The target is a bacterial 4Fe-4S ferredoxin-type domain-containing protein.

Target sequence: MTSTEIKQVANDLGADLCGIASIDSFSDSPKGFHPADVFKDTKSIISIACRVPESSFLANTKIPYTAVENLALARVSQIALSIVLYLEKQGAKTVLVPSEPYDYWDAEKMEGKGILSLKHLGYKAGLGYMGRNSLLCNESYGNLIKLGAVITDAVLVPDKISEGNMCPDICNLCELSCPVGAIENQKVNQKKCRQYSEIVNKRGAEIYTCYECRKVCPNRNGIK

Starting binder sequence: SLSEEEKEELKKENIPKIMEILKRELGEGTMNEQYPIYMKFFESRSEEELEEFLKFLERRSGR

Computed backbone of the complex, before any changes:
């Protein structure tokens, strides 16, 4: 099977983006967060994305935005599972990389880390650059994407890492516009952000109440 | 090359252009809330930085 075939499968399943990285490009990964730390025989990483519609920002309440966020995550996760099943049928051992649950959680800092960073996998797979707001930004769809990934022992031709689409040095809009000052040097203080942006309403439902760093980004819809 | 006075004049002309593009792209409500902090930030930047940012925004105009 080839990288072109995998990308066609992902597209047929409804992914807006699919990129491939080689295990060889992860020599700079922190200890414990290398793809081979999760699955010893990993040779390739398949990163996928589904778009999030900009219309999510239009409503006078955060409920439609919350629904879109949850549905986009579920959609990309189900596509990743279908890719796992496809690759297994082709004889390749494949492991899904979920965004949650976190393998590590620090309750005092309200911080968690997944088993691998989907943004880092997407960057290595050529899906885009890391924005100043710590979101992956794609040439065609900007930061309005949700990511998924699988790792596999199948050997696939990797894509090149995206070149030269960094935020301009002067642009600081996402940091300036963060309601709680959580963004600094491409890092997000998870506690500040989550305490403001992830609330539980009177009926126990989780509401995502903030999208400012996506919304104010000049590249939010792409860079072409 | 430009004198320091010419650079300052270009800076004063470029900030309103940047703010007008941002108003159009982000909407009046968002821009009203962000205006003081954005203006303070841009006023602290050099003419060269502002010109670069204006060109960057203009390449995205119409979105």
């Amino acid at each position: 099977m080839t990288s072109t075939e995998i990308k066609q499968v992902a597209n047929d399943l409804g992914a807006d983006l699919c990129g491939i990285a080689s295990i060889d490009s992860f020599s700079d990964s922190p200890k414990g967060f290398h793809p081979a730390d999760v699955f010893k025989d990993t040779k390739s990483i398949i990163s996928i994305a589904c778009r999030v519609p900009e219309s999510s920002f239009l409503a006078n309440t955060k409920i439609p935005y919350t629904a879109v966020e949850n549905l986009a995550l579920a959609r990309v996760s189900q596509i990743a599972l279908s890719i796992v099943l496809y690759l297994e049928k082709q004889g390749a051992k494949t492991v899904l990389v979920p965004s949650e649950p976190y393998d590590y959680w620090d309750a005092e800092k309200m911080e968690g880390k997944g088993i691998l960073s989907l943004k880092h996998l997407g960057y290595k797979a050529g899906l885009g650059y890391m924005g100043r707001n710590s979101l992956l930004c794609n040439e065609s769809y900007g930061n309005l994407i949700k990511l998924g990934a699988v790792i596999t022992d199948a050997v696939l031709v990797p894509d090149k890492i995206s070149e030269g689409n960094m935020c301009p040095d002067i642009c600081n809009l996402c940091e300036l516009s963060c309601p709680v000052g959580a963004i600094e040097n491409q890092k997000v203080n998870q506690k500040k952000c989550r305490q403001y942006s992830e609330i539980v309403n009177k009926r126990g439902a989780e509401i995502y109440t903030c999208y400012e760093c996506r919304k104010v980004c000049p590249n939010r819809n792409g860079i072409k | 090359s430009l004198s320091e006075e010419e650079k300052e004049e270009l800076k004063k002309e470029n900030i309103p252009k940047i703010m007008e593009i941002l108003k159009r792209e982000l909407g009046e409500g968002t821009m009203n809330e962000q205006y003081p902090i954005y203006m303070k930030f841009f006023e602290s930047r050099s003419e060269e930085e502002l010109e670069e940012f204006l060109k960057f925004l203009e390449r995205r105009s119409g979105r």

All structures and effects on binding described here come from computation, with designs judged by an interface score rather than by experiment.

The first design, L26K+Y38I+F56H, is predicted to impair binding relative to the starting binder. In the binder's first helix, K26 hydrogen-bonds to the backbone of target K215 and V216, but brings a positive charge close to target R220. In the second helix, I38 only grazes target L173, against which the tyrosine rested, and binder F41 loses target L176. In the third, H56 keeps target P168 and adds hydrogen bonds to target N219 and the M166 backbone. Repulsion and lost packing may outweigh the new bonds. The starting binder remains the parent sequence, the best so far and the basis for further replacements.

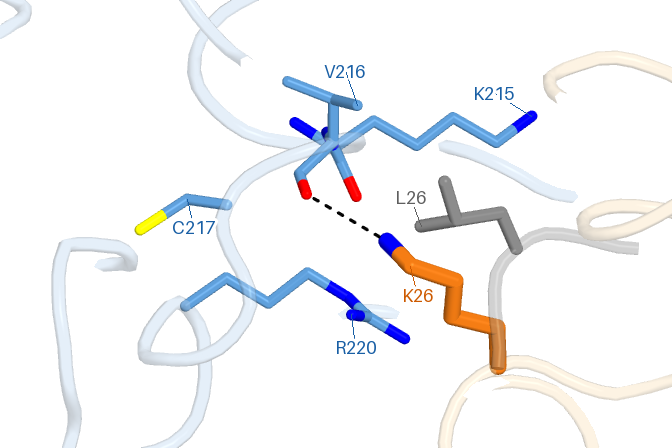
L26K beside target K215, V216, C217 and R220, with the old side chain gray, the new one orange and target residues blue. Each close-up shows one of several predicted models, with close polar atoms joined by dashes; the text follows the consensus of the predictions, so the two can differ.

I37Y+L50I+R60T is inferior by the score, and the binder sits differently on the target. In the second helix, Y37 trades target L176 for L173, K215 and V216. In the third, R60 had hydrogen-bonded to target N219 and lain against I223, whereas the short T60 meets target D169 and I170. Binder position 50 makes no lasting contact either way. Losing the arginine's reach could contribute, as could the added bulk at 37.

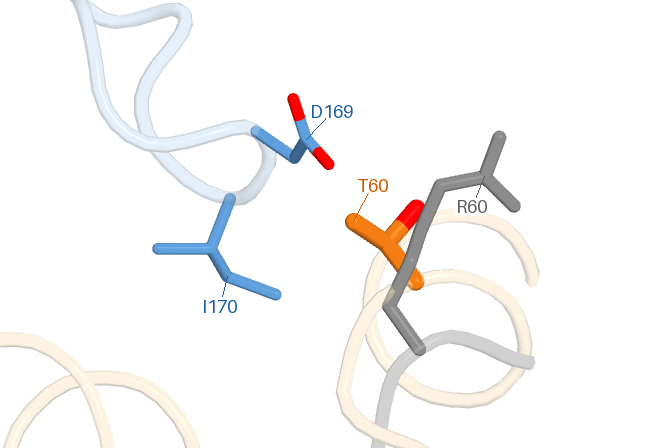
R60T near target D169 and I170, with the old binder laid onto the new pose.

With F53K+F56L, binding is predicted to be greatly impaired, and the binder can no longer be placed reliably. In the parent sequence, these third-helix rings cover a nonpolar stretch of target loop: F53 lies on I170 and C171, and F56 on P168. A charged lysine and a smaller leucine probably cover it poorly.

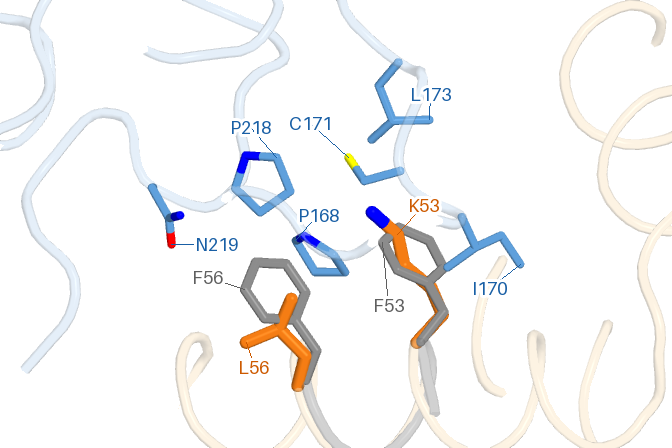
F53K+F56L laid onto the earlier pose, with target P168, I170, C171, L173, P218 and N219.

The score rates T30D+R60H far inferior to the parent sequence. Binder T30, in the second helix, had only brushed target K215, while R60 engaged target N219 and I223. Histidine may be too short to stand in for arginine, but without a trustworthy model of the complex this remains a guess.

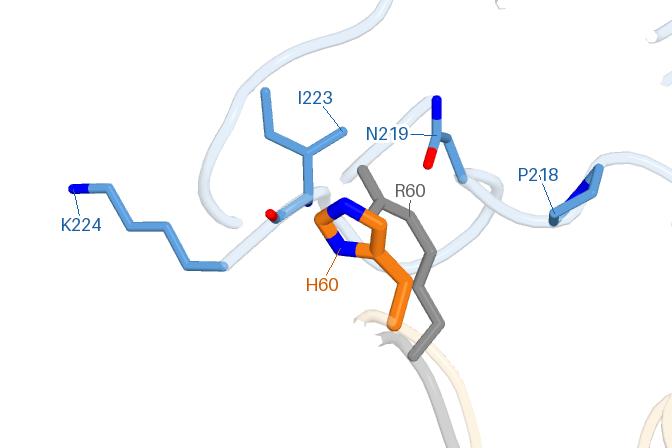
R60H laid onto the earlier pose, with target P218, N219, I223 and K224.

Next, R45Q+F56M+R60K is predicted to impair binding. It alters three contacts at once: binder loop residue R45 with target I170, F56 with target P168, and R60 with target N219 and I223. Methionine stays nonpolar and lysine stays positive, yet the binder's placement becomes uncertain, hinting that side-chain shape matters too.

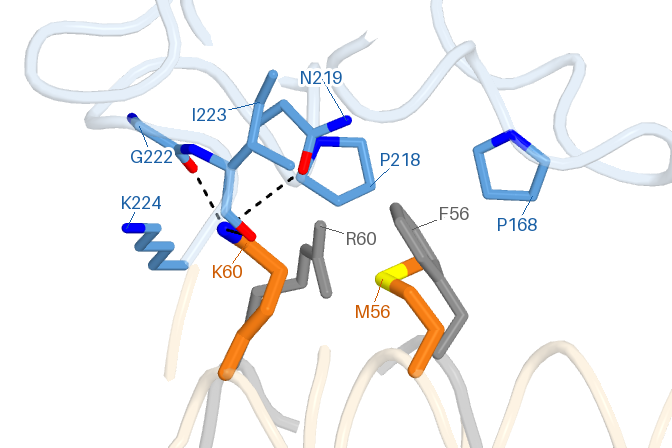
R60K and F56M with target P168, P218, N219 and I223.

F53V+F56I proves far inferior by the score and yields no dependable binding arrangement. Both replacements are hydrophobic, so that property alone seems insufficient over target P168, I170 and C171. These beta-branched side chains offer less surface than phenylalanine, and valine in particular is less favorable in a helix.

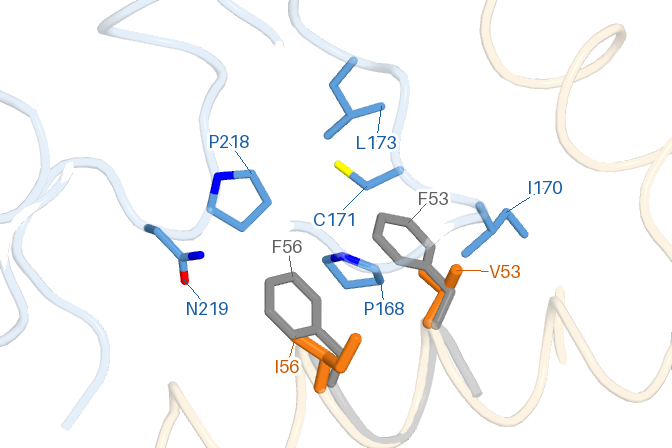
F53V+F56I laid onto the earlier pose, with target P168, I170, C171 and L173.

F41L+L57F is predicted to impair binding severely. Binder F41, in the second helix, had spanned target I170 and L176, while L57, in the third, only skimmed target P218. Removing one ring may leave a gap, and adding another may crowd its neighbors, but the new complex is too uncertain to tell.

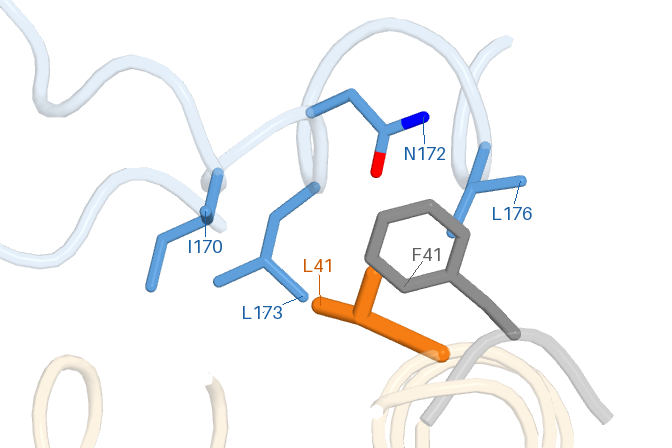
F41L with target I170, N172, L173 and L176.

Q34Y+R45Y is predicted to improve binding. Binder Q34, in the second helix, had no steady partner; Y34 lies against target S177 and V216 and hydrogen-bonds to target E212 and the S177 backbone. In the binder's loop, Y45 keeps the contact with target I170 and adds a hydrogen bond to its backbone. Tyrosine plausibly suits both sites by pairing a packing surface with a polar tip, though neither replacement is tested alone. Elsewhere, binder F56 gains target C171, F41 loses target I170, and E33 nears the like-charged target E212. This design becomes the parent sequence.

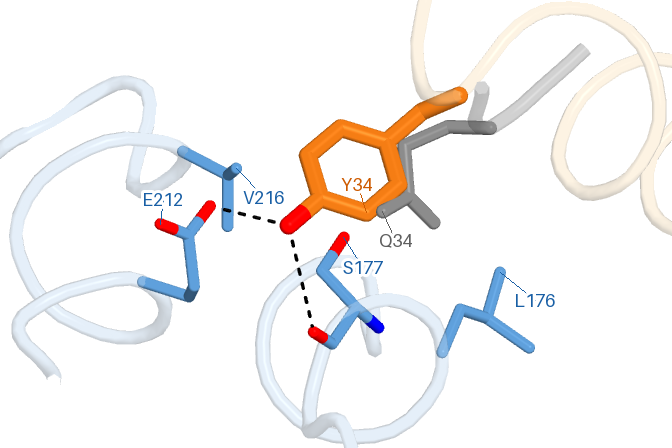
Q34Y with target L176, S177, E212 and V216.

Against the new parent sequence, I37T+F41M+Y45K leaves predicted binding about the same. Binder T37 and M41 both retain target L176, although M41 gives up target N172. K45 still rests on target I170, without the backbone hydrogen bond, and some third-helix packing disappears. The contacts do not explain why these losses cost so little. The replacements are not kept.

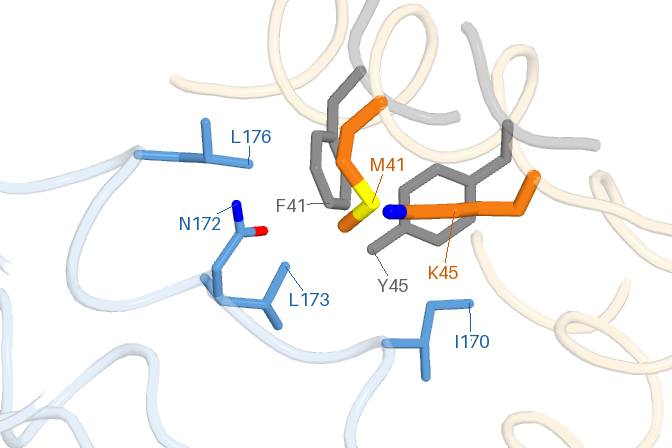
F41M and Y45K with target I170, N172, L173 and L176.

By the score, I37T+F56Y+S61Y is inferior. Binder T37 holds on to target L176. Y56 keeps target P168, C171 and P218 and now hydrogen-bonds to N219, while Y61, in the third helix, reaches target P218 where serine had no stable contact. These look like gains, so the contacts leave the decline unexplained.

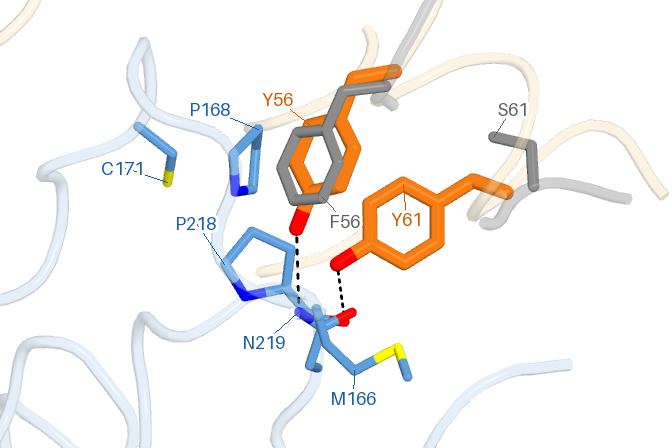
F56Y and S61Y with target M166, P168, C171, P218 and N219.

F56L+R63K is predicted to impair binding sharply, leaving the binder without a reliable position. Binder R63, at the chain's end, had no regular contact with the target, whereas F56 nestled among target P168, C171, P218 and N219. The lost ring is the likelier cause, consistent with the earlier designs that put nonaromatic residues there.

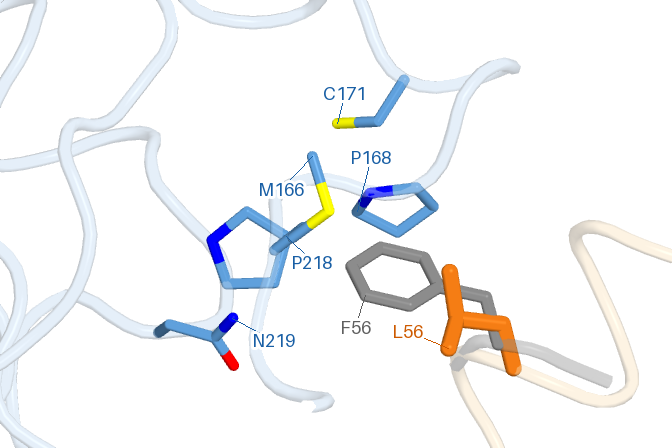
F56L with target M166, P168, C171, P218 and N219.

K11R+S61Y comes out roughly level with the parent sequence by the score. Binder position 11, in the first helix, makes no sustained contact with either side chain. Y61 leans on target P218 and hydrogen-bonds to target R220, but these additions bring no clear advantage here, and the parent sequence stands.

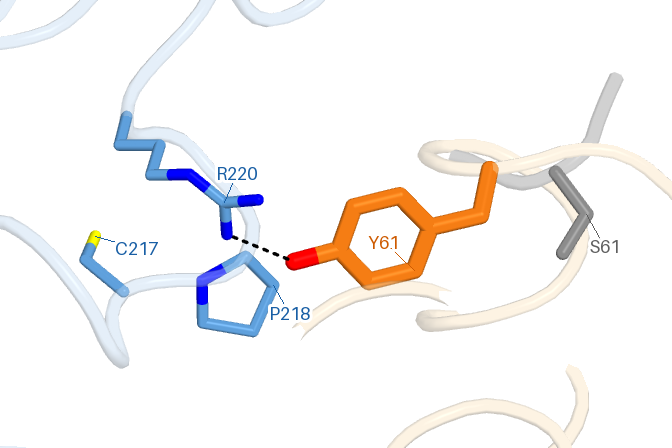
S61Y with target C217, P218 and R220.

The design I37V+F41Y+F56H is far inferior by the score. Binder V37 preserves the contact with target L176, and Y41 keeps target N172 and L176 while adding a hydrogen bond to the I170 backbone. H56, however, retains only target P168, losing C171, P218 and N219. Binder E52 and F53 also let go of target I170 and L173, respectively. The smaller, more polar ring at 56 may loosen the third helix's hold.

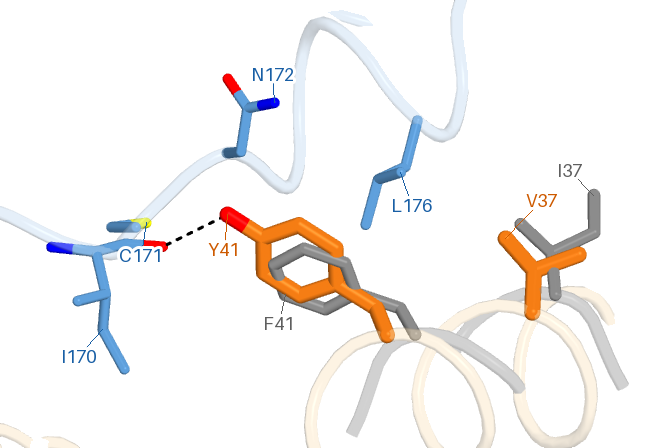
F41Y and I37V with target I170, C171, N172 and L176.

For L26E+Y38M+E52L, the prediction is greatly impaired binding, with no credible placement of the binder. In the parent sequence, L26 touches target V216, Y38 lies across target L173 and L176 and hydrogen-bonds to S177, and third-helix E52 rests on target I170. A charge at a nonpolar contact, or the loss of the tyrosine's ring and hydroxyl, could be responsible, but the effects cannot be separated.

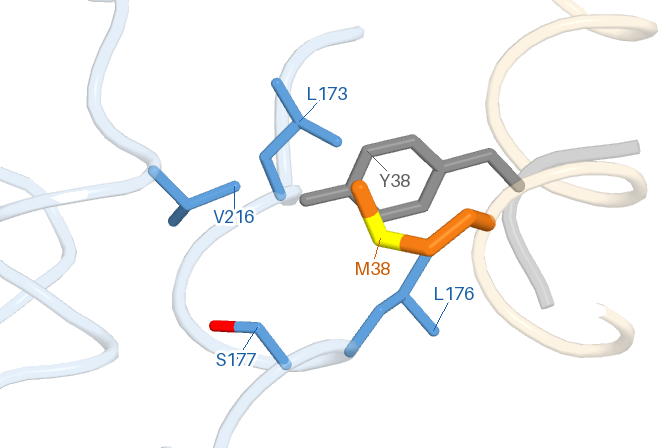
Y38M with target L173, L176, S177 and V216.

F41M+F56Y+S61Y is superior by the score and becomes the parent sequence. The binder shifts, and its flexible M41 adds target C171 and L173 to N172 and L176. Y56 lies against target M166 and P168, hydrogen-bonding to the M166 backbone and to N219. Y61 meets target I223 and hydrogen-bonds to N219 and the P218 backbone. Meanwhile, binder L26 moves from target V216 to P218 and R220, taking over from binder E25 in making a backbone hydrogen bond with R220.

Each of these replacements has already appeared in a design that brought no improvement. Their value therefore seems to depend on context: methionine at 41 may permit the shift that lets both tyrosines settle against the target's loops.

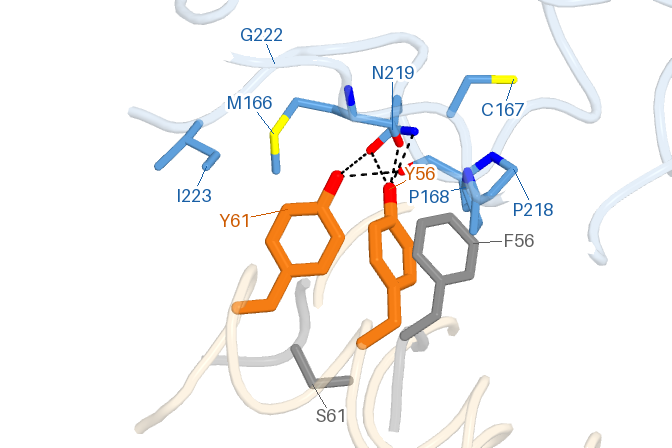
F56Y and S61Y with target M166, P168, P218, N219 and I223.

I37T+E48K+E52R is predicted to improve binding over that parent sequence, and is kept. In the binder's third helix, R52 still lies on target I170 and now forms a salt bridge with target D169, which glutamate could not do. T37 touches target L176 and S177 as isoleucine did, and K48 has no steady partner. Binder L26 loses target P218, and Y38 loses its packing against target V216. The salt bridge is the most plausible source of the gain, although no design isolates it.

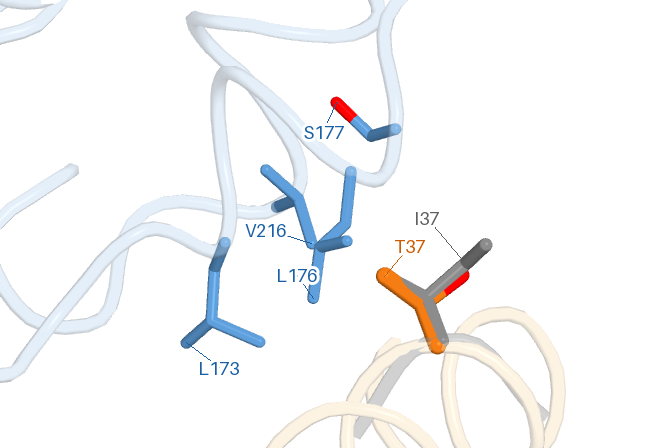
I37T with target L173, L176, S177 and V216.

The best design overall thus carries Q34Y+I37T+F41M+R45Y+E48K+E52R+F56Y+S61Y. It is far superior to the starting binder by the score, and its interface is predicted with confidence.

Final binder sequence: SLSEEEKEELKKENIPKIMEILKRELGEGTMNEYYPTYMKMFESYSEKELERFLKYLERRYGR

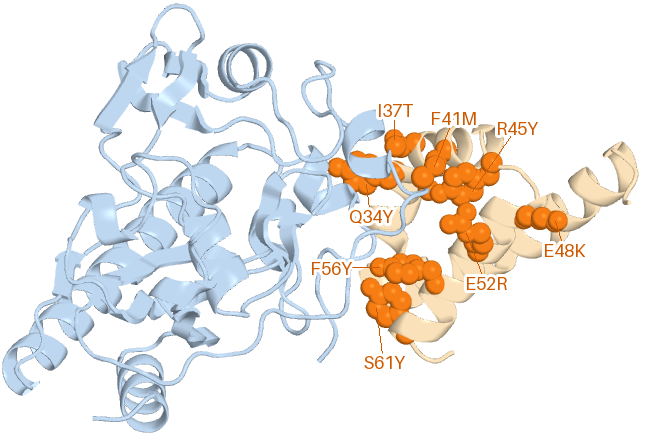
The final complex, with the target pale blue, the binder pale orange and side chains that differ from the start as orange spheres.

The predictions favor a binder that covers the target's nonpolar surface at P168, I170, C171, L173 and L176 and adds polar bonds around it. On the binder's third helix, this means aromatic rings at 53 and 56, over target C171 and P168, and an arginine at 52 beside target D169. Binder R60 and, in the shifted arrangement, Y61 hold the target loop bearing P218, N219 and I223. Tyrosines at binder positions 34, 38 and 45 combine packing with hydrogen bonds, often to the target's backbone. Near target L176, binder position 37 accepts isoleucine or threonine, and 41 accepts phenylalanine or methionine, the latter favored alongside Y56 and Y61. Leucine is preferred at binder position 26, next to target R220.

The predictions disfavor designs with a nonaromatic residue at binder position 53, histidine or an aliphatic residue at 56, a charge at 26, or a replacement of Y38 or R60. Because every design changes several residues together, these preferences are inferences, and an added hydrogen bond is best judged together with the packing that is kept or lost around it.